Mutating a nanobody against a bacterial RNA methyltransferase

The target is ribosomal RNA small subunit methyltransferase D from a gammaproteobacterium, and the binder is a 120-residue nanobody. Every structure and binding outcome here comes from a prediction, with nothing measured.

Target sequence: MNYATLMTPRPQERSVRIIGGKWRGRKIAFANGHSVRPTPSRIRETLFNWLQMDVVGARTLELFGGSGVLSFEALSRGALSADVVERDPRVSAAIEARRQELAADTVAVHTADASAWIRDATDVWDIVFVDPPFAESLLEPILQTLGPRVRAGGFVYAESAAPLPSEVIPGGFELHRQKRAASVHFALLRRQ

Starting nanobody: EVQLVESGGGLVQPGGSLRLSCTTSTSFSNLRAAGWYRQAPGKQRELVASITSVGSKNYADSMKGRFTISRDNARNTVFLEMNNLTTEDTAVYYCNAKFSTSGGGRDSYWGQGTQVTVSS

Backbone model:
């Protein structure tokens, strides 16, 4: 039980807005804690402009849920479904509450560790979002395991603290797009 | 091989209406999503409207509530009703449909496009 986080200073409530699609302007409130830093609107705008031709009808996977905003943005822009994985039960419950408020019936929220969850997965997704906590060095191991989980022609989005080195890109993927916004680097990989 | 055939384009005056149709050569029982895109000369192709297999509809902001997407599963057809057209709507309109596949084969198909021209 994380009593100190729940019972000491009340966390400041925060939200982000969905930028485009059927839910444009809707607020996504999220659990305010050190581990929840929603992808900024500028990055989301760039990302979904890159994915404009691919997001419609997509099955998406968000391995490090946080606010869930990438998944909600994708559905807002025409994605078919989303799986969202978040290990912290408080954070996961907040995502589930937003899912219910939006009546987003094709979102499934999984309270689980991302590495363990994806290791056991057998599904194939069209778009996978990978935004791990930078200090945990989880990005490269997860990227190296995603090949069978991403459809040919599908995409992996990765956030990192530094530019993604070419040797980290797993076999069968190519760097499709990359950009920097402030201290965050982000990249879109395409599966061949 | 899935074929998509668009129809319903043409020349219309500002303020006018058109209904585009996209008929697929295969059943909508495996449809994941269908959508209409458009491309004006010198511009990138952009999403206009989409509809998923569970009925969720999405529209680009620039349509300003003037367009309606729908489908007829019995006819394997997706429609785009376009009202209050302006010259900014002049473009080639393309249908896209994505189907579920076993084995990971090709799942996305495009039509040839139909020209819509809004001119006085």
């Amino acid at each position: 039980m994380n009593y100190a986080t729940l019972m000491t200073p009340r966390p400041q409530e925060r939200s982000v807005r969905i930028i485009g699609g059927k839910w444009r302007g809707r607020k996504i409130a999220f659990a305010n804690g050190h581990s929840v830093r929603p992808t900024p609107s500028r990055i989301r705008e760039t990302l979904f402009n890159w994915l404009q031709m691919d997001v419609v009808g997509a099955r998406t996977l968000e391995l490090f849920g946080g606010s869930g905003v990438l998944s909600f943005e994708a559905l807002s822009r025409g994605a078919l479904s989303a799986d969202v994985v978040e290990r912290d039960p408080r954070v996961s419950a907040a995502i589930e509450a937003r899912r219910q408020e939006l009546a987003a019936d094709t979102v499934a929220v999984h309270t689980a560790d991302a590495s363990a969850w994806i290791r056991d997965a057998t599904d194939v997704w069209d778009i996978v979002f990978v935004d791990p906590p930078f200090a945990e060095s989880l990005l490269e191991p997860i990227l190296q395991t995603l090949g069978p989980r991403v459809r040919a022609g599908g995409f992996v989005y990765a956030e990192s603290a530094a530019p993604l080195p070419s040797e980290v890109i797993p076999g069968g993927f190519e760097l499709h797009r990359q950009k920097r916004a402030a201290s965050v680097h982000f990249a879109l990989l395409r599966r061949q | 091989e899935v074929q998509l055939v668009e129809s319903g384009g043409g020349l219309v005056q500002p303020g006018g209406s058109l209904r585009l149709s996209c008929t697929t050569s295969t059943s909508f029982s495996n449809l994941r999503a269908a959508g209409w895109y458009r491309q004006a000369p010198g511009k990138q192709r952009e999403l206009v409207a989409s509809i998923t297999s569970v009925g969720s509809k999405n529209y680009a902001d620039s349509m300003k509530g003037r367009f309606t997407i729908s489908r007829d599963n019995a006819r394997n057809t997706v429609f785009l009703e376009m009202n209050n057209l302006t010259t900014e709507d002049t473009a080639v309109y393309y249908c896209n449909a994505k189907f579920s596949t076993s084995g990971g084969g090709r799942d996305s198909y495009w039509g040839q496009g139909t020209q819509v021209t809004v001119s006085s």

Numbering runs sequentially along each chain, without an antibody scheme. The site is mostly loops. The target's Gln52 to Ala58 stretch offers backbone groups and the hydrophobic Met53 and Val56, with Leu80 and the charged Lys22, Arg24, Arg77, Asp126 and Arg151 nearby. The nanobody meets it with its framework and all three binding loops, or CDRs. Each candidate modifies the working design, the best so far.

We begin with V54Y in CDR2, where valine grazes the target's Thr106. Once it is made, the binder is predicted to grip more loosely than the starting design. Tyr54 lies against the target's Gly21 and the pose shifts, perhaps to accommodate the ring.

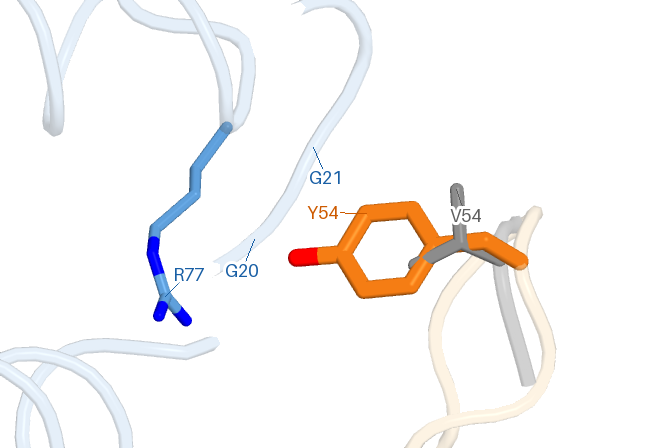
V54Y overlaid near Gly21 and Arg77, with the old side chain gray, the new one orange and target residues blue. These views use one predicted model apiece and draw its polar contacts as dashes; the text follows the consensus of the predictions, so the two can differ.

A33G removes a CDR1 methyl group that rests on the target's Val56. Modelling suggests this makes the binder more potent, and it becomes the working design. Gly33 hardly touches the target, and the binder's Lys98 loses its hold on Val56, but framework Tyr37 gains a hydrogen bond to the target's Gln52 backbone. Trimming here may let neighbouring surfaces settle closer.

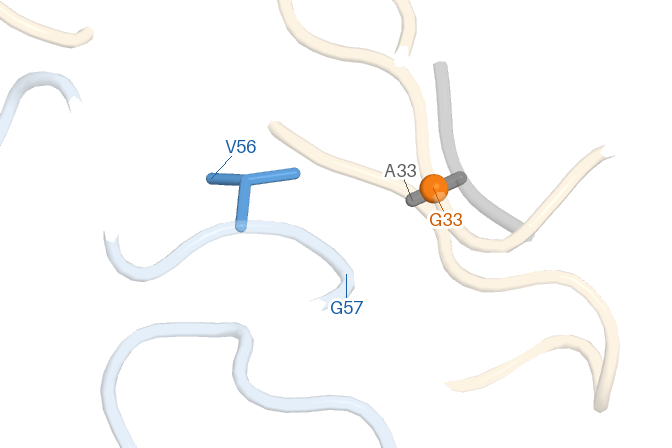
A33G beside target Val56 and Gly57.

T52W and K98F come together. Thr52 in CDR2 skims the target's Gly78 to Leu80, while Lys98 in CDR3 lies against its Gly57 and Ala58. If both are applied, predicted binding falls sharply. No reliable pose emerges, and either ring could be responsible.

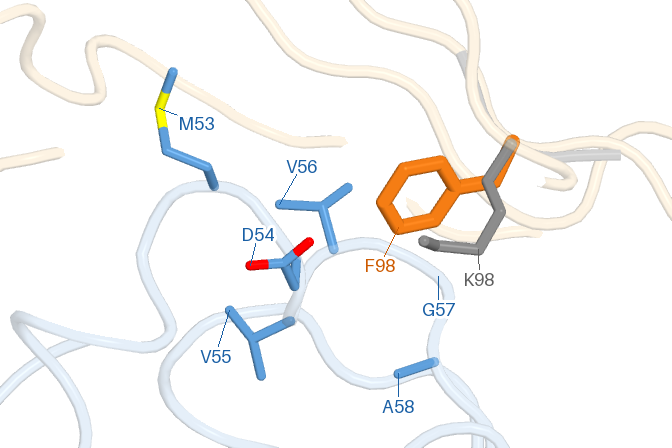
K98F laid onto the earlier pose, by target Met53 to Ala58.

Next are V54G, removing a valine that touches the target's Leu80, and R106Y, replacing a CDR3 arginine with no steady contact. Computed binding improves, and both are carried forward. Gly54 has no lasting partner, while Tyr106 nestles against the target's Ala58, Asp126 and Arg151, hydrogen bonding to Arg151 and the Asp54 backbone. A ring with a polar tip plausibly suits this mixed surface, though the pair shares the credit.

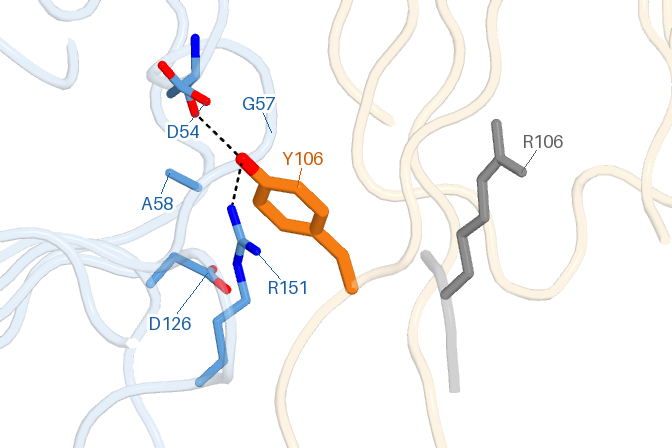
R106Y overlaid among target Asp54, Ala58, Asp126 and Arg151.

T52M lengthens the threonine skimming the target's Gly78 to Leu80. With this change, the binder is expected to grip far more loosely than the working design. Met52 presses on the target's Gly57, Gly78 and Leu80, but the binder's Asn58 loses contact with target Arg77. The added bulk may prop CDR2 away.

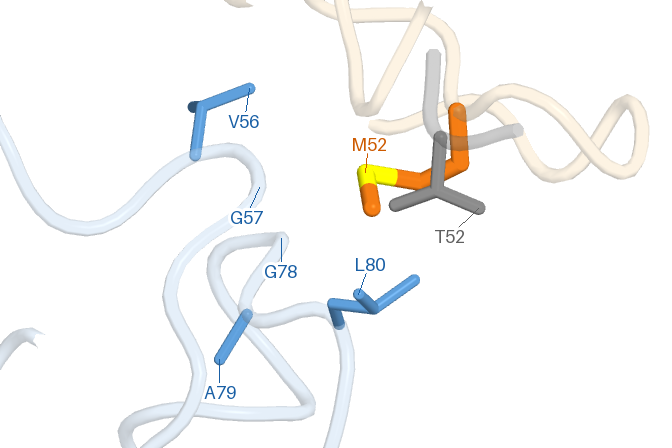
T52M near target Gly57, Gly78 and Leu80.

G103W replaces a CDR3 glycine that brushes the target's Val124. It is predicted to leave the binder much less potent. There is no dependable pose to inspect, though the loop may need glycine's small size or flexibility.

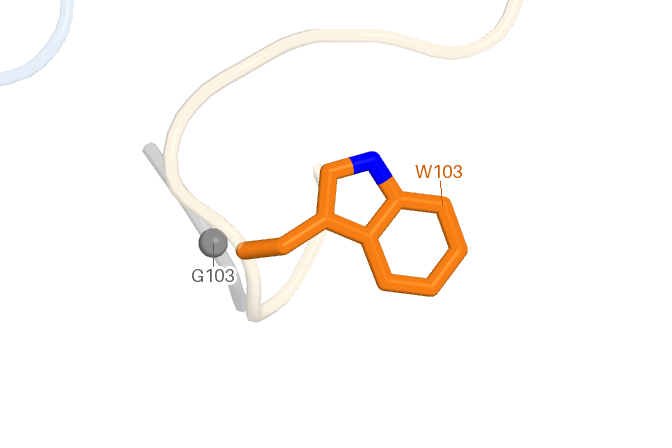
G103W laid onto the earlier pose, with no target residue close enough to draw.

K57Q removes a positive charge from CDR2, at a lysine that only grazes the target's Lys22. If it is applied, modelled binding drops steeply. Gln57 grazes the same residue, so the contacts do not explain the loss.

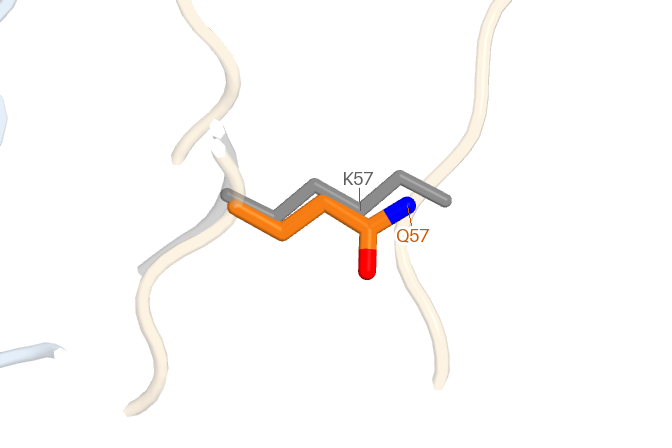
K57Q, with no target residue close enough to draw.

K98T shortens a lysine that now hydrogen bonds to the target's Met53 and Val56 backbone and leans on Asp54 and Val56. Predicted binding worsens greatly, with no reliable pose. Threonine probably cannot reach the backbone oxygens that suit lysine's charged tip.

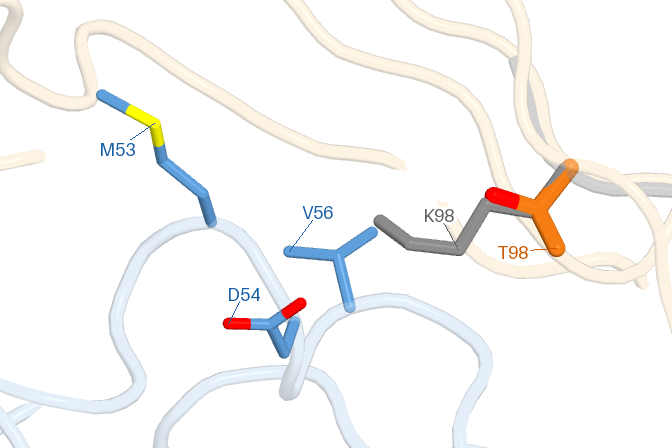
K98T laid onto the earlier pose, by target Met53, Asp54 and Val56.

Y106G strips away the ring lodged against the target's Ala58, Asp126 and Arg151. Once it is gone, the binder is expected to hold on more loosely. Gly106 hydrogen bonds to Asp126 and Arg151 through its backbone, but the packing and the bond to target Asp54 vanish, suggesting that the tyrosine side chain itself contributes.

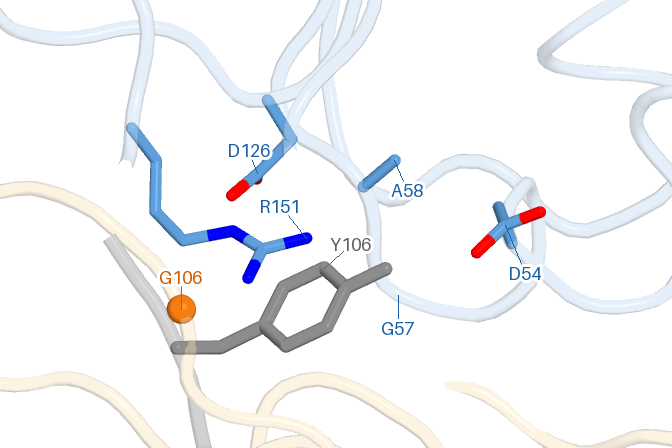
Y106G among target Asp54, Ala58, Asp126 and Arg151.

S100Y puts a ring on a CDR3 position with no steady target contact. The prediction is a far less potent binder. No trustworthy pose is available to explain why, although tyrosine might disturb the loop's shape.

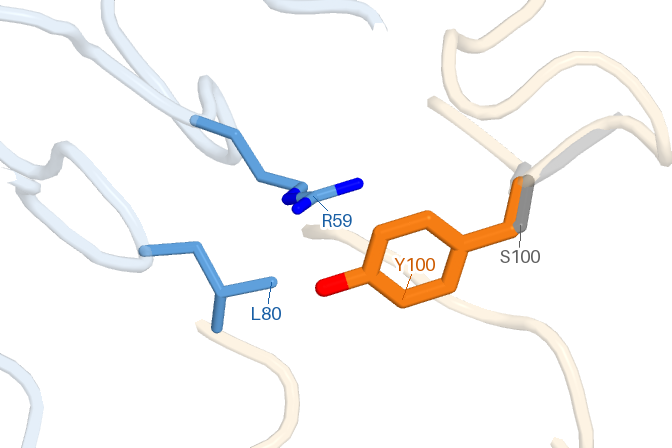
S100Y laid onto the earlier pose, near target Arg59 and Leu80.

S56I and N58D both alter CDR2. Ser56 hydrogen bonds to the target's Lys22, and Asn58 rests on its Arg77, bonding to that residue's backbone. If both are applied, computed binding goes far down and the pose becomes uncertain. Isoleucine cannot make serine's bond, and aspartate cannot donate as asparagine does, but their effects are inseparable here.

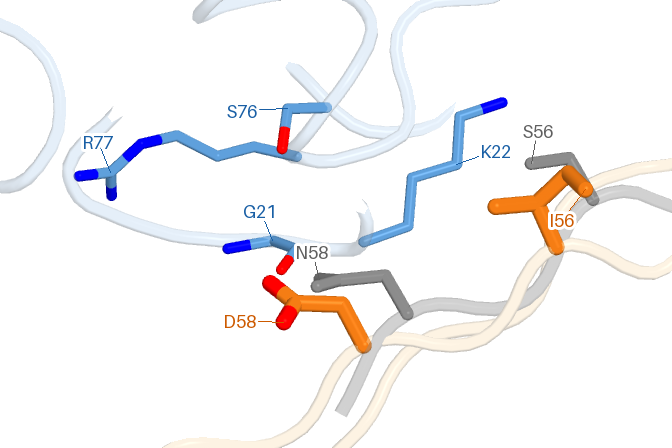
S56I and N58D near target Lys22 and Arg77.

N58Y changes only the asparagine that sits against the target's Arg77. Predicted binding worsens markedly. Tyr58 touches the target's Gly21 and Arg77 without the backbone bond, and its ring may be too large to seat well.

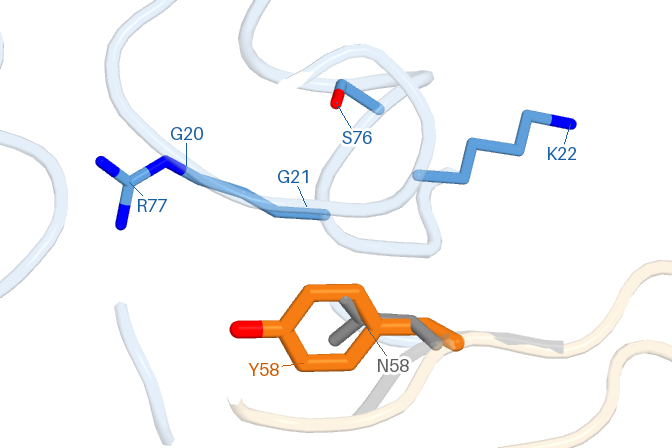
N58Y near target Gly21 and Arg77.

R32P comes with T52A. Arg32 in CDR1 forms a salt bridge with the target's Asp126, bonds to its Gly57 backbone and lies against its Arg59, while Thr52 makes only glancing contact. With both made, the modelled grip is far looser and no pose is convincing. Losing arginine's polar contacts is a plausible cause, though proline's rigidity or the alanine could also matter.

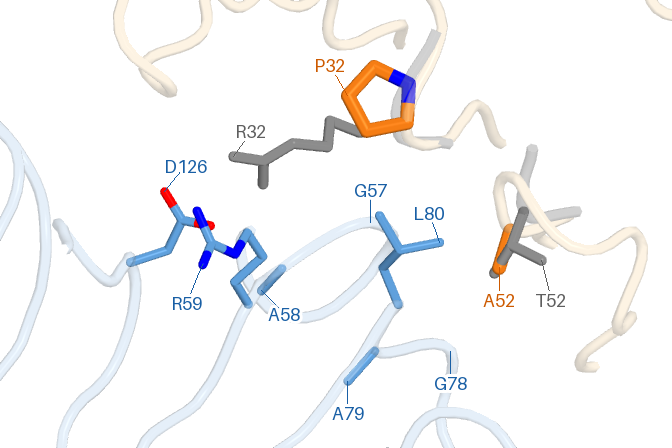
R32P and T52A laid onto the earlier pose, near target Gly57, Leu80 and Asp126.

K98N and G104E change the lysine bonded to the target's backbone and a CDR3 glycine brushing the target's Arg59 and Val124. Together they are predicted to make the binder much less potent, without a settled pose. Asparagine may lack reach, like threonine before it, but glutamate's part is unknown.

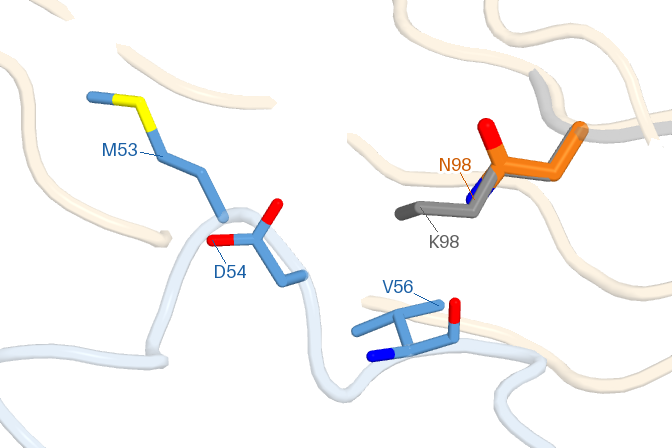
K98N laid onto the earlier pose, by target Met53, Asp54 and Val56.

G103S and Y106T replace the glycine near the target's Val124 and the ring against its Ala58, Asp126 and Arg151. If they are applied, expected binding falls a long way. Ser103 finds no steady partner, and Thr106 makes only a hydrogen bond to Asp126. Lost ring packing probably contributes, and a stiffer loop may too.

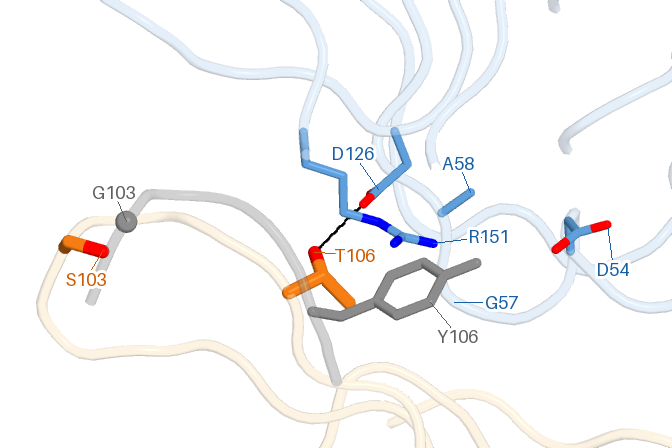
Y106T and G103S, with target Asp54, Asp126 and Arg151.

S56E puts a negative charge where serine hydrogen bonds to the target's Lys22. Predicted binding holds about level, so the working design keeps serine. Glu56 forms a salt bridge with Lys22, whose benefit may be offset by the cost of shedding water and ordering a longer side chain.

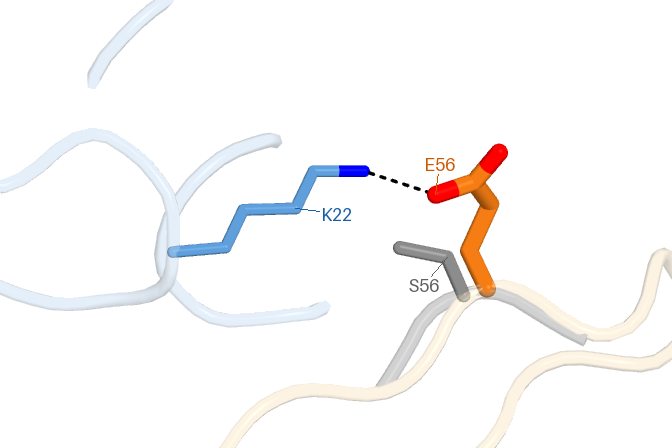
S56E beside target Lys22.

N58V swaps the asparagine on the target's Arg77 for a small branched hydrophobe. Once it is made, the binder is predicted to grip more tightly, and this becomes the working design. Val58 keeps the packing without the hydrogen bond, which suggests that a compact fit against arginine matters more than that bond.

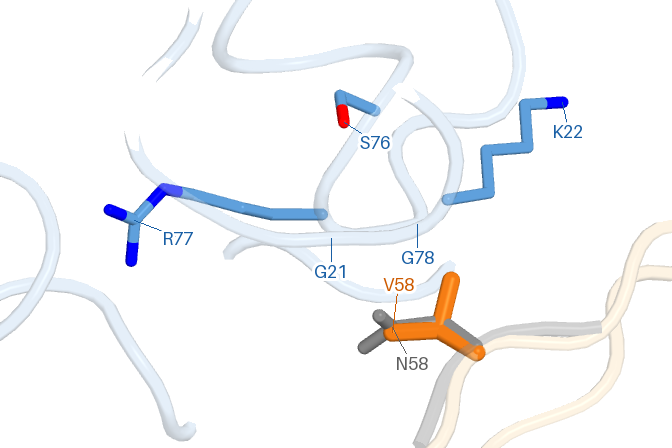
N58V near target Lys22, Arg77 and Gly78.

N30S changes a CDR1 residue with no steady contact, and G105S a CDR3 glycine skimming the target's Val124, Asp126 and Arg151. The pair is computed to make the binder far less potent. Ser105 leans on Arg151, while Tyr106 loses contact with the target's Ala58. Serine may nudge the ring out of place, though N30S cannot be excluded.

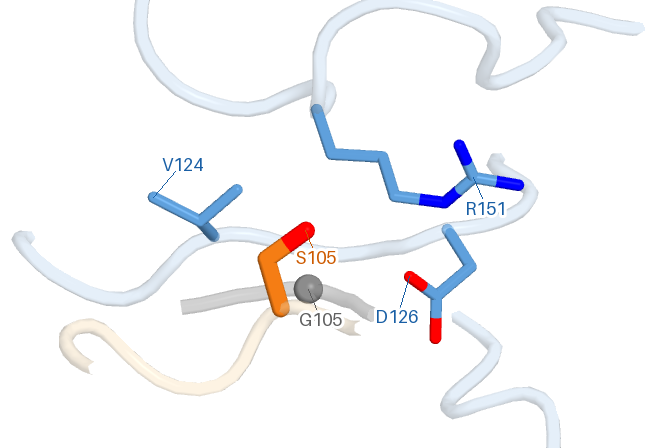
G105S near target Val124, Asp126 and Arg151.

The best design overall carries A33G, V54G, N58V and R106Y. It has a confidently modelled interface and is predicted to bind far better than the start.

Final nanobody: EVQLVESGGGLVQPGGSLRLSCTTSTSFSNLRGAGWYRQAPGKQRELVASITSGGSKVYADSMKGRFTISRDNARNTVFLEMNNLTTEDTAVYYCNAKFSTSGGGYDSYWGQGTQVTVSS

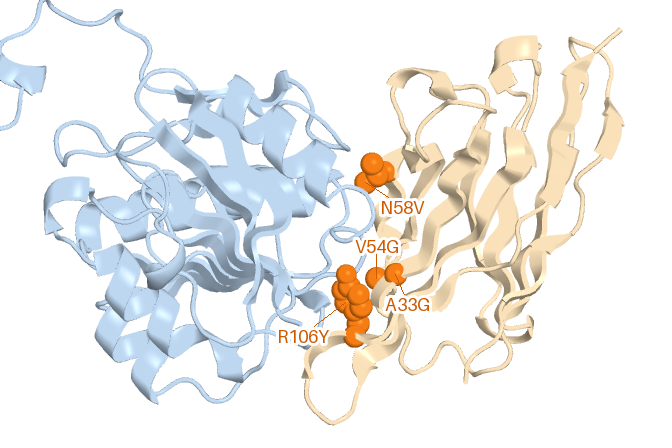
The final complex, with the target pale blue, the binder pale orange and the changed side chains as orange spheres.

For this target, the predictions favor side chains that reach its exposed loop backbone: a long, positive lysine at binder position 98, an arginine at 32 that also pairs with target Asp126, and a tyrosine at 106 that also packs against target Ala58 and Arg151. They prefer compact valine at 58 against target Arg77, and accept serine or glutamate at 56 facing target Lys22. In the framework, Tyr37, Arg45 and Trp110 cover target Met53, and Asp61 pairs with target Arg24, though no candidate tests these.

Elsewhere, the predictions favor glycine at 33, threonine at 52 and, for unexplained reasons, lysine at 57. They argue against shortening Lys98, removing the Tyr106 ring, or putting bulky side chains at binder positions 52, 54, 58, 100 and 103, even where the bulk makes new contacts. The glycines at 104 and 105 also seem best left alone, although that evidence comes only from paired mutations.